Researcher: The binder covers a helix rich in lysine and leucine, plus a nearby strand and tryptophan-bearing loop, on small ribosomal subunit protein uS19 from Chlamydia felis.

The target is: MGRSLRKGPFVDHSLIKKVRAMNLLEKKAPIKTWSRRSMITPEMIGHTFEVHNGKKFLTVFVSETMVGHKLGEFSPTRMFKSHPVKKG

The starting 75-residue minibinder is: HEEEEEEEEEERQENRELAKIITSLFMELARKYRRGEMSMREVRRLMEKLLAFVDDEKLKKRLSRIAMAILRALQ

Folding the sequences together gives this model.
Amino acid sequence: MGRSLRKGPFVDHSLIKKVRAMNLLEKKAPIKTWSRRSMITPEMIGHTFEVHNGKKFLTVFVSETMVGHKLGEFSPTRMFKSHPVKKG
Amino acid sequence: HEEEEEEEEEERQENRELAKIITSLFMELARKYRRGEMSMREVRRLMEKLLAFVDDEKLKKRLSRIAMAILRALQ
């Protein structure tokens, strides 16, 4: 086998604890988190997260198709714009 | 230093959010008991499981005191 895979997926312990606590009672109330870098896991499916983007919380509902992506992909730090003005 | 301070602040915020979640779940267990939907044994068992998610000893002690206060109020 050539090169091994890089580091495995990262999931903050603080985030997964909250998810597991909610799942223990089957609660789906919004979960606030600052962990933009955590990968979305199957345990998170059906949960709504309020993911902090450095300024405010953005609401993210997690579906099956989002597993494997990072939460931060859905809580961007800046607004996308049509295009910037360029002056050369 | 600054990266460590930011990570420590995020951890404190995450711990506060965990505590809010667990306290809310304790209150829901109490409500289920009062409605006859759950036995006292099940409430105690689930409270113990919820406390097991808490690694911070100070936070666990505080939440444990809250759980015991709720249990005393129920019976």
């Amino acid at each position: 086998m050539g090169r091994s895979l890089r580091k495995g997926p990262f999931v903050d312990h603080s985030l997964i604890k909250k998810v597991r606590a909610m799942n223990l009672l089957e609660k789906k109330a919004p979960i606030k988190t600052w962990s933009r870098r955590s990968m979305i896991t199957p345990e998170m499916i059906g949960h709504t997260f309020e993911v902090h983007n450095g300024k405010k919380f953005l609401t993210v509902f997690v579906s099956e198709t989002m597993v494997g992506h990072k939460l931060g992909e859905f809580s961007p730090t800046r607004m996308f714009k049509s295009h910037p003005v360029k002056k050369g | 230093h600054e990266e460590e301070e930011e990570e420590e602040e995020e951890e404190r915020q995450e711990n506060r959010e965990l505590a809010k979640i667990i306290t809310s779940l304790f209150m829901e267990l109490a409500r289920k008991y009062r409605r006859g939907e759950m036995s006292m044994r099940e409430v105690r068992r689930l409270m113990e499981k919820l406390l097991a998610f808490v690694d911070d000893e100070k936070l666990k002690k505080r939440l444990s005191r809250i759980a015991m206060a709720i249990l005393r109020a129920l019976q």

Modeller: Its first two helices form most of the interface. All structures and binding outcomes here are computed, not measured.

Researcher: In the first helix, binder E10 rests against target W34. Explain what E10→G does to binding.

Modeller: It impairs predicted binding. Glycine loses W34, and binder E14 loses hydrogen bonds to target T33 and W34. Glycine's flexibility may loosen this stretch of helix. The start remains the parent, the best design so far, on which each trial builds.

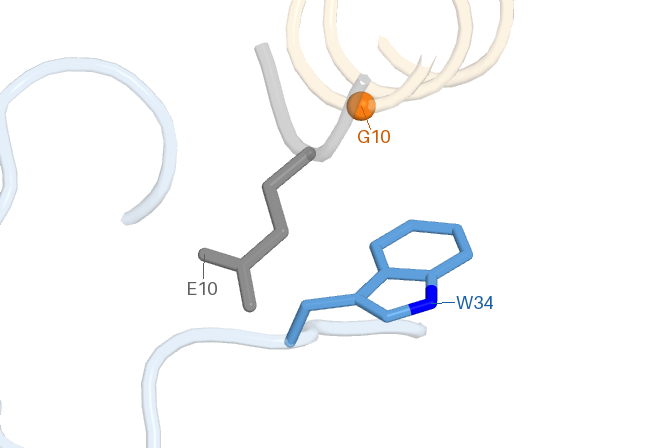
E10→G beside target W34, with the old side chain gray, the new residue orange and the target blue. The close-ups each come from a single predicted structure, whose polar contacts are dashed; some don't hold up in repeat predictions, and the text doesn't count them.

Researcher: Binder K32 has no stable partner, while F53, in the second helix, lies against target R20 and A21. What is your verdict on K32→R/F53→L?

Modeller: Favourable; predicted binding goes up slightly, and this becomes the parent. Binder R32 meets target L25 and hydrogen-bonds to its backbone, while L53 keeps both partners. Arginine's reach may help, but neither mutation is tested alone.

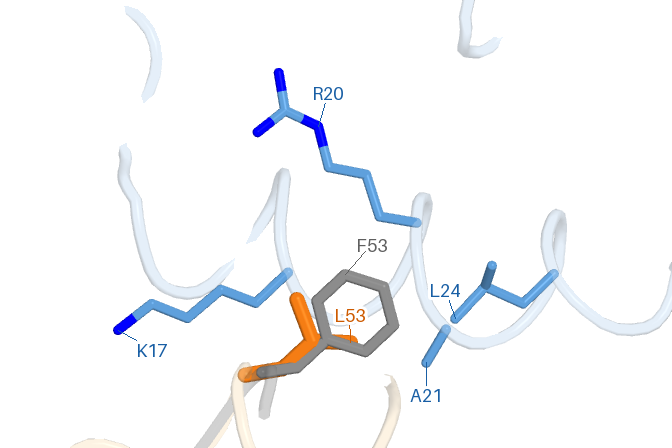
F53→L with target K17, R20, A21 and L24.

Researcher: Binder Q13 hydrogen-bonds to target W34, I21 touches target K18 and M22, and E28 touches target L25. How does Q13→V/I21→L/E28→W fare against the parent?

Modeller: It fares far worse in the prediction. The binder cannot be placed reliably, so contacts cannot identify the cause.

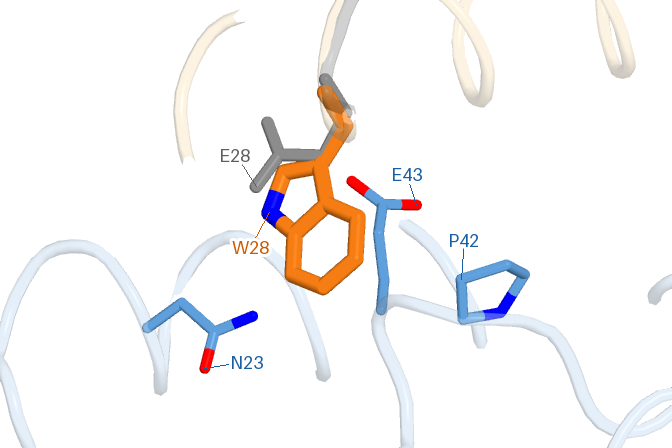
E28→W with target N23, P42 and E43, the parent overlaid on the variant.

Researcher: Besides Q13's bond to target W34, binder R32 holds target L25 and L46 grazes target L24. Give me a call on Q13→I/R32→W/L46→G: keep, cut or indifferent?

Modeller: Cut; predicted binding worsens greatly, with no dependable arrangement. Removing hydrogen-bonding groups and putting glycine in a helix could both contribute.

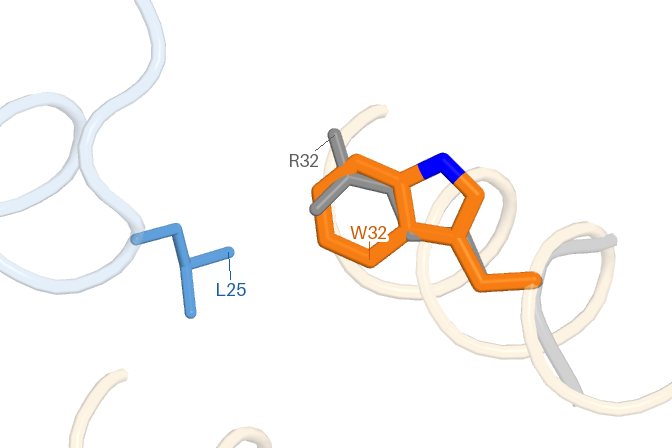
R32→W with target L25, the parent overlaid on the variant.

Researcher: Binder E17 lies against target K18 and K32. Is E17→Y bad news for binding?

Modeller: Yes, predicted binding suffers badly. Tyrosine keeps both lysines and adds target W34, but binder E14 stops packing against that ring and I21 loses target M22. An acid probably suits the two lysines better than a bulky aromatic.

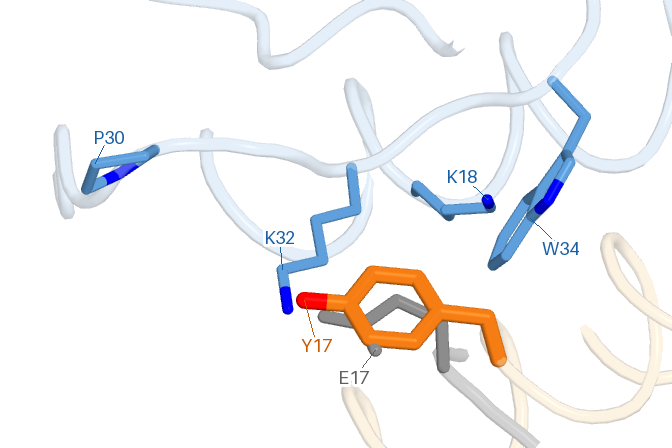
E17→Y with target K18, P30, K32 and W34.

Researcher: Binder Q13 touches target W34, and E14 forms a salt bridge with target K18 and hydrogen bonds to T33 and the W34 and S35 backbone. What does Q13→D/E14→T do?

Modeller: It greatly impairs predicted binding. Binder T14 has no lasting contact, while D13 takes over target K18, T33 and W34 but sits near the like-charged target D12. Moving the acid one position apparently shifts the binder unfavourably.

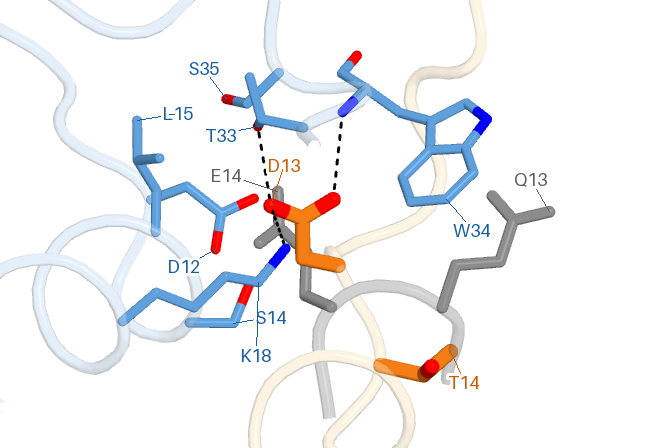
Q13→D/E14→T with target D12, K18, T33 and W34, the parent overlaid on the variant.

Researcher: Binder L29 leans on target L25. Your verdict on L29→V?

Modeller: Favourable; predicted binding rises slightly, and valine is carried forward. It touches the same leucine, so the contacts do not explain the gain.

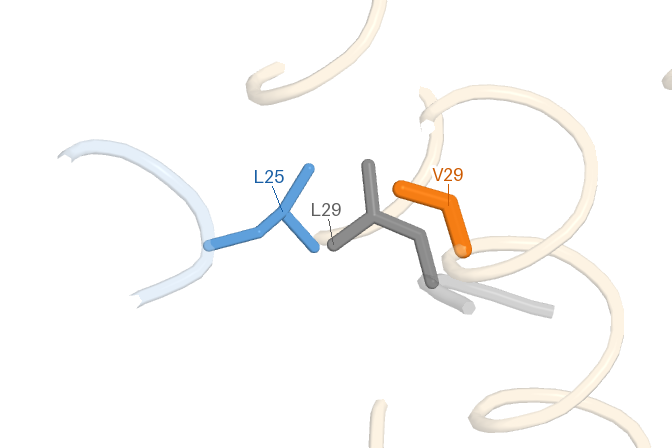
L29→V with target L25.

Researcher: Binder Q13 both packs against target W34 and hydrogen-bonds to it. How does Q13→M fare?

Modeller: About equally in the prediction, so the parent stays. Methionine keeps the packing without the hydrogen bond, suggesting that bond is dispensable. New salt bridges from binder E3 and E7 to target R6 and R37 bring no evident gain.

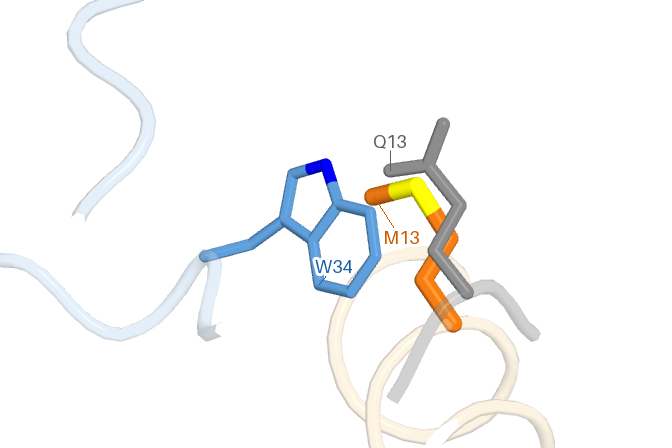
Q13→M with target W34.

Researcher: Binder Q13 meets target W34, K20 has no regular partner, and V29 meets target L25. Keep, cut or indifferent on Q13→M/K20→R/V29→L?

Modeller: Indifferent; predicted binding is flat. Binder M13 and L29 retain those partners, and R20 only brushes target P30, probably too lightly to matter.

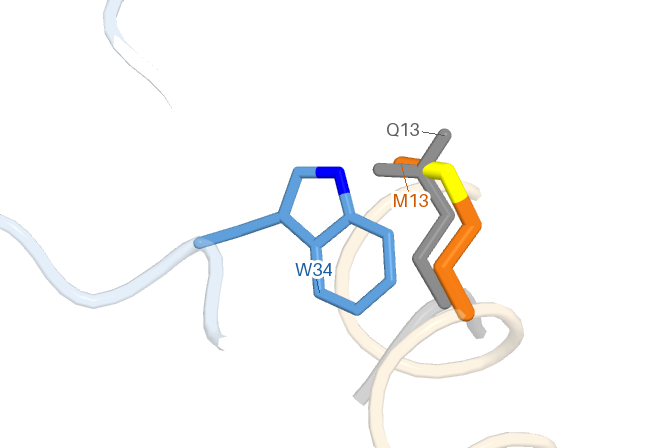
The Q13→M mutation beside target W34.

Researcher: With binder E10 on target W34 and V29 on target L25, is E10→I/V29→L bad news?

Modeller: No, the prediction is neutral. Binder I10 just grazes W34, and L29 keeps its partner. Given the glycine result, position 10 may need a side chain more than a charge.

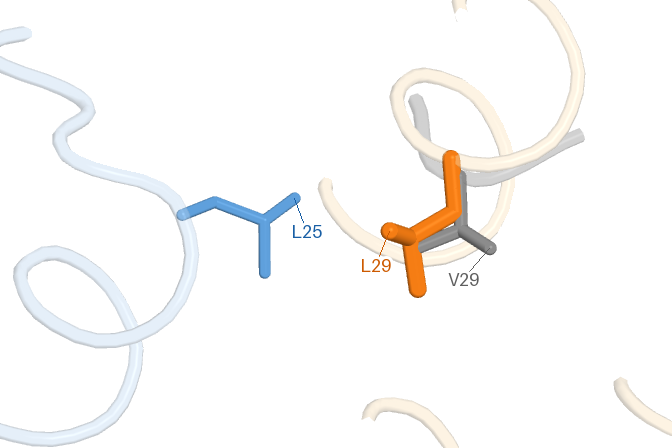
V29→L with target L25.

Researcher: Binder E10 contacts target W34, and L53 covers target R20 and A21. Explain what E10→V/L53→Y does.

Modeller: It leaves predicted binding essentially unchanged. Valine keeps W34, and tyrosine adds target K17 to the existing contacts. Both positions seem tolerant.

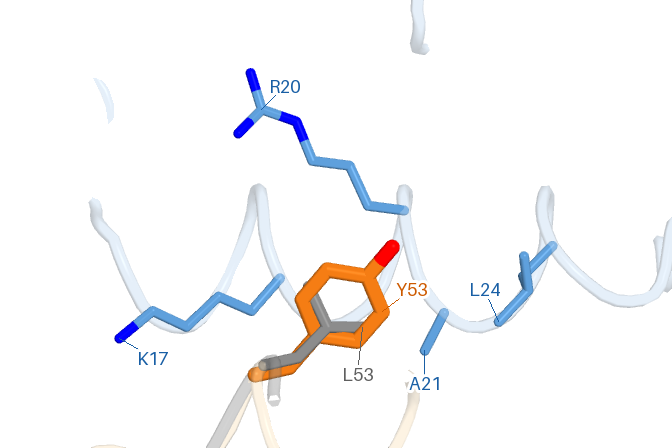
L53→Y with target K17, R20, A21 and L24.

Researcher: Binder E5 sits in a loop without a steady partner, Q13 bonds to target W34, and L18 lies on target K17 and K18. Your verdict on E5→S/Q13→M/L18→M?

Modeller: Favourable; predicted binding goes up, and all three enter the parent. The methionines keep those partners, and S5 stays free. Binder E14 gains a backbone hydrogen bond with target K18, E17 bonds to the target K32 backbone, and I21 reaches target I31. Flexible M18 may let the helix settle better. Q13→M alone is neutral in the earlier parent, but no single mutation can be credited here.

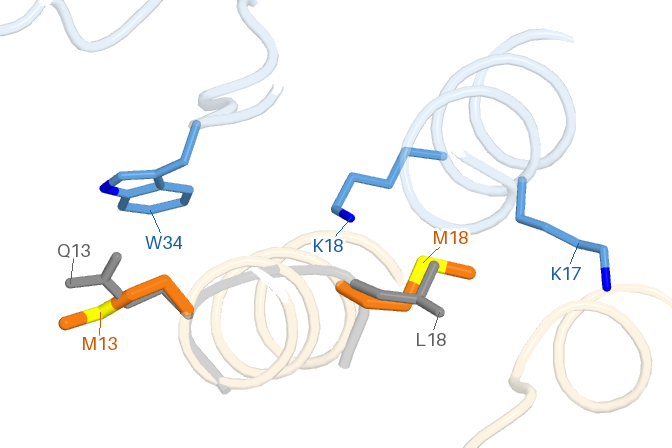
L18→M/Q13→M with target K17, K18 and W34.

Researcher: Binder E14 ties target K18 to T33, W34 and S35, E17 spans target K18 and K32, and L46 skims target L24 and L25. How does E14→N/E17→Q/L46→I fare?

Modeller: Far worse, by prediction. Binder N14 turns to target D12 and S14, Q17 bonds to target K18 and touches W34, and I46 meets target L25. Binder E10 and M13 both lose W34. Neutralising two acids beside the target's lysines is the likeliest cause.

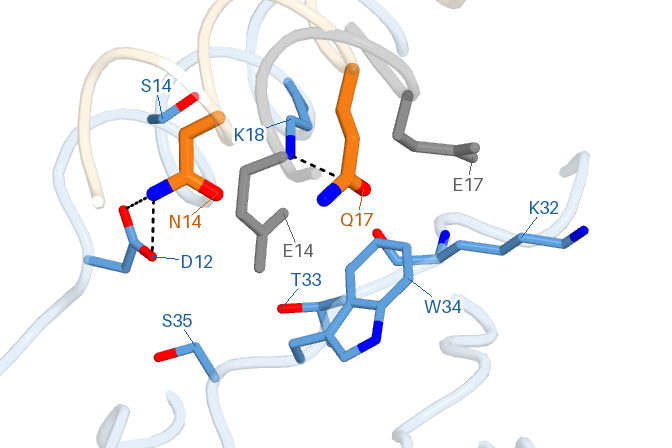
E14→N/E17→Q with target D12, S14, K18, K32 and W34.

Researcher: Binder V29 touches target L25, while K61, in the third helix, has no stable contact. Your call on V29→L/K61→R?

Modeller: Indifferent; modelled binding is flat. Leucine keeps the contact and arginine finds none, which suggests any advantage of valine is marginal.

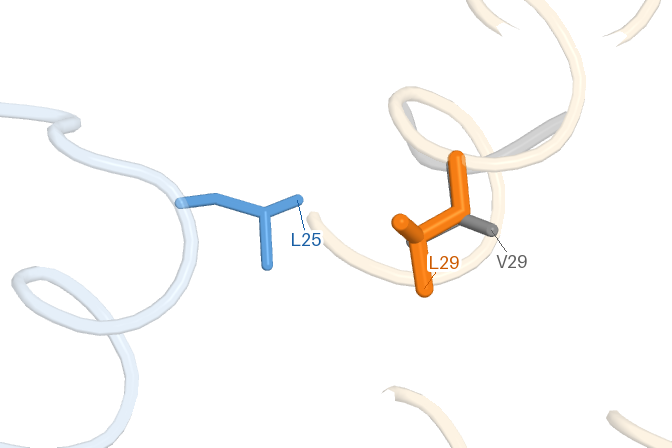
The V29→L mutation beside target L25.

Researcher: Binder E10 still rests on target W34, and K61 remains unpartnered. Is E10→L/K61→R bad news?

Modeller: No, it is predicted to be neutral. Leucine lies against W34 and arginine stays free. Packing against this ring apparently needs no acid at position 10.

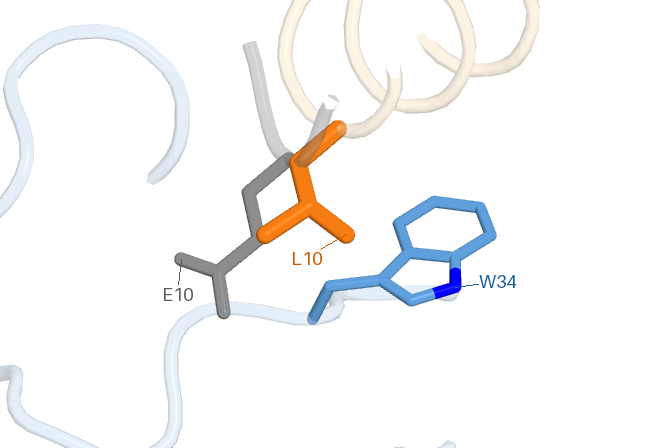
E10→L with target W34.

Researcher: Binder L53 now covers target K17, R20 and A21. What does L53→Q do?

Modeller: It leaves expected binding about the same. Glutamine keeps K17 and A21 but loses R20. This site is probably exposed enough to accept a polar group.

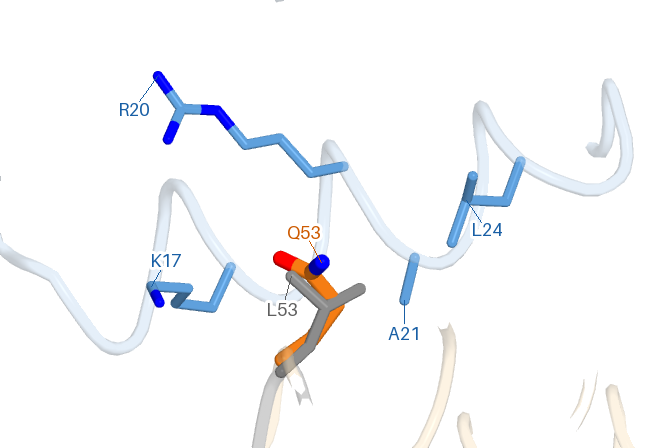
L53→Q with target K17, R20, A21 and L24.

Researcher: Binder E14 holds its network around target K18 and T33, binder L25 nestles among target A21, M22, L25 and K27, and loop residue D55 pairs with target K17. Your verdict on E14→Y/L25→M/D55→Q?

Modeller: Unfavourable; predicted binding drops sharply, and no trustworthy placement emerges. Removing two salt-bridging acids could explain it, though methionine may also contribute.

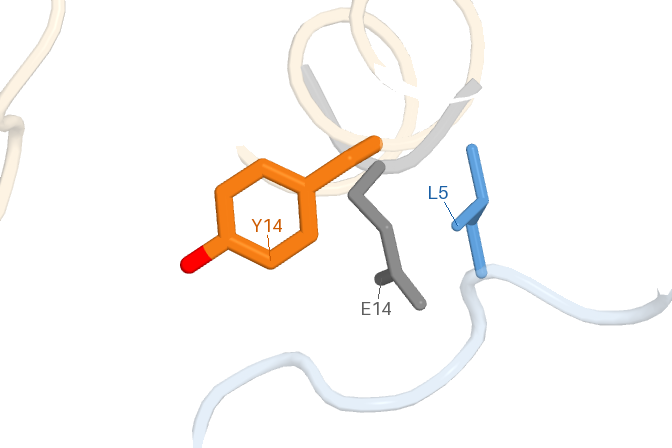
E14→Y with target L5, the parent overlaid on the variant.

Researcher: Binder E14 has that same network, and I21 sits against target K18, M22 and I31. How does E14→T/I21→Q fare?

Modeller: It is predicted to fare far worse, with its position on the target uncertain. Threonine lacks glutamate's charge and reach, and glutamine brings polarity to a largely hydrophobic patch; either could be responsible.

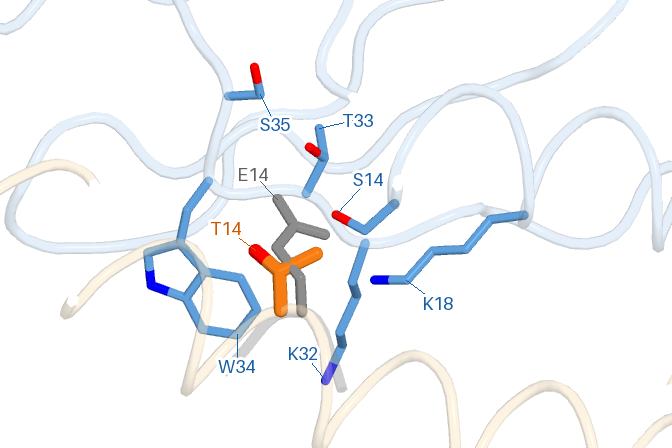
E14→T with target S14, K18, K32, T33, W34 and S35.

Researcher: Which design ranks best overall?

Modeller: The one carrying E5→S/Q13→M/L18→M/L29→V/K32→R/F53→L, which has a confidently modelled interface and is predicted to bind far better than the start: HEEESEEEEEERMENREMAKIITSLFMEVARRYRRGEMSMREVRRLMEKLLALVDDEKLKKRLSRIAMAILRALQ

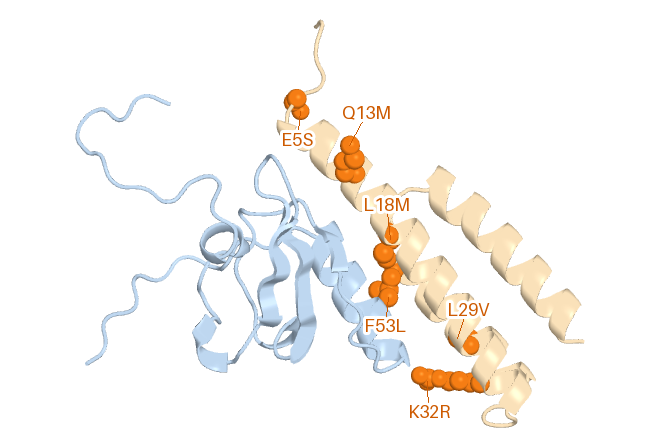
The whole final complex, with the target pale blue, the binder pale orange and side chains that differ from the start as orange spheres.

Researcher: What does this target want from a binder?

Modeller: The predictions favour glutamate at binder position 14, linking target K18 to T33, W34 and S35, and another at 17, between target K18 and K32. They favour hydrophobic side chains at binder 18, 21, 25 and 29 along the target helix, though the evidence for the first three comes from contacts and combined mutations. In the best model, binder R32 bonds to the target L25 backbone, K49 and L50 cover target L24, and D55 pairs with target K17.

Other binder positions look permissive: 10 accepts glutamate, isoleucine, valine or leucine, 13 takes glutamine or methionine against target W34, and 53 takes leucine, tyrosine or glutamine. The predictions argue against glycine at 10, tyrosine at 17 and replacing E14. That glutamate is never mutated alone, but every variant lacking it ranks far worse.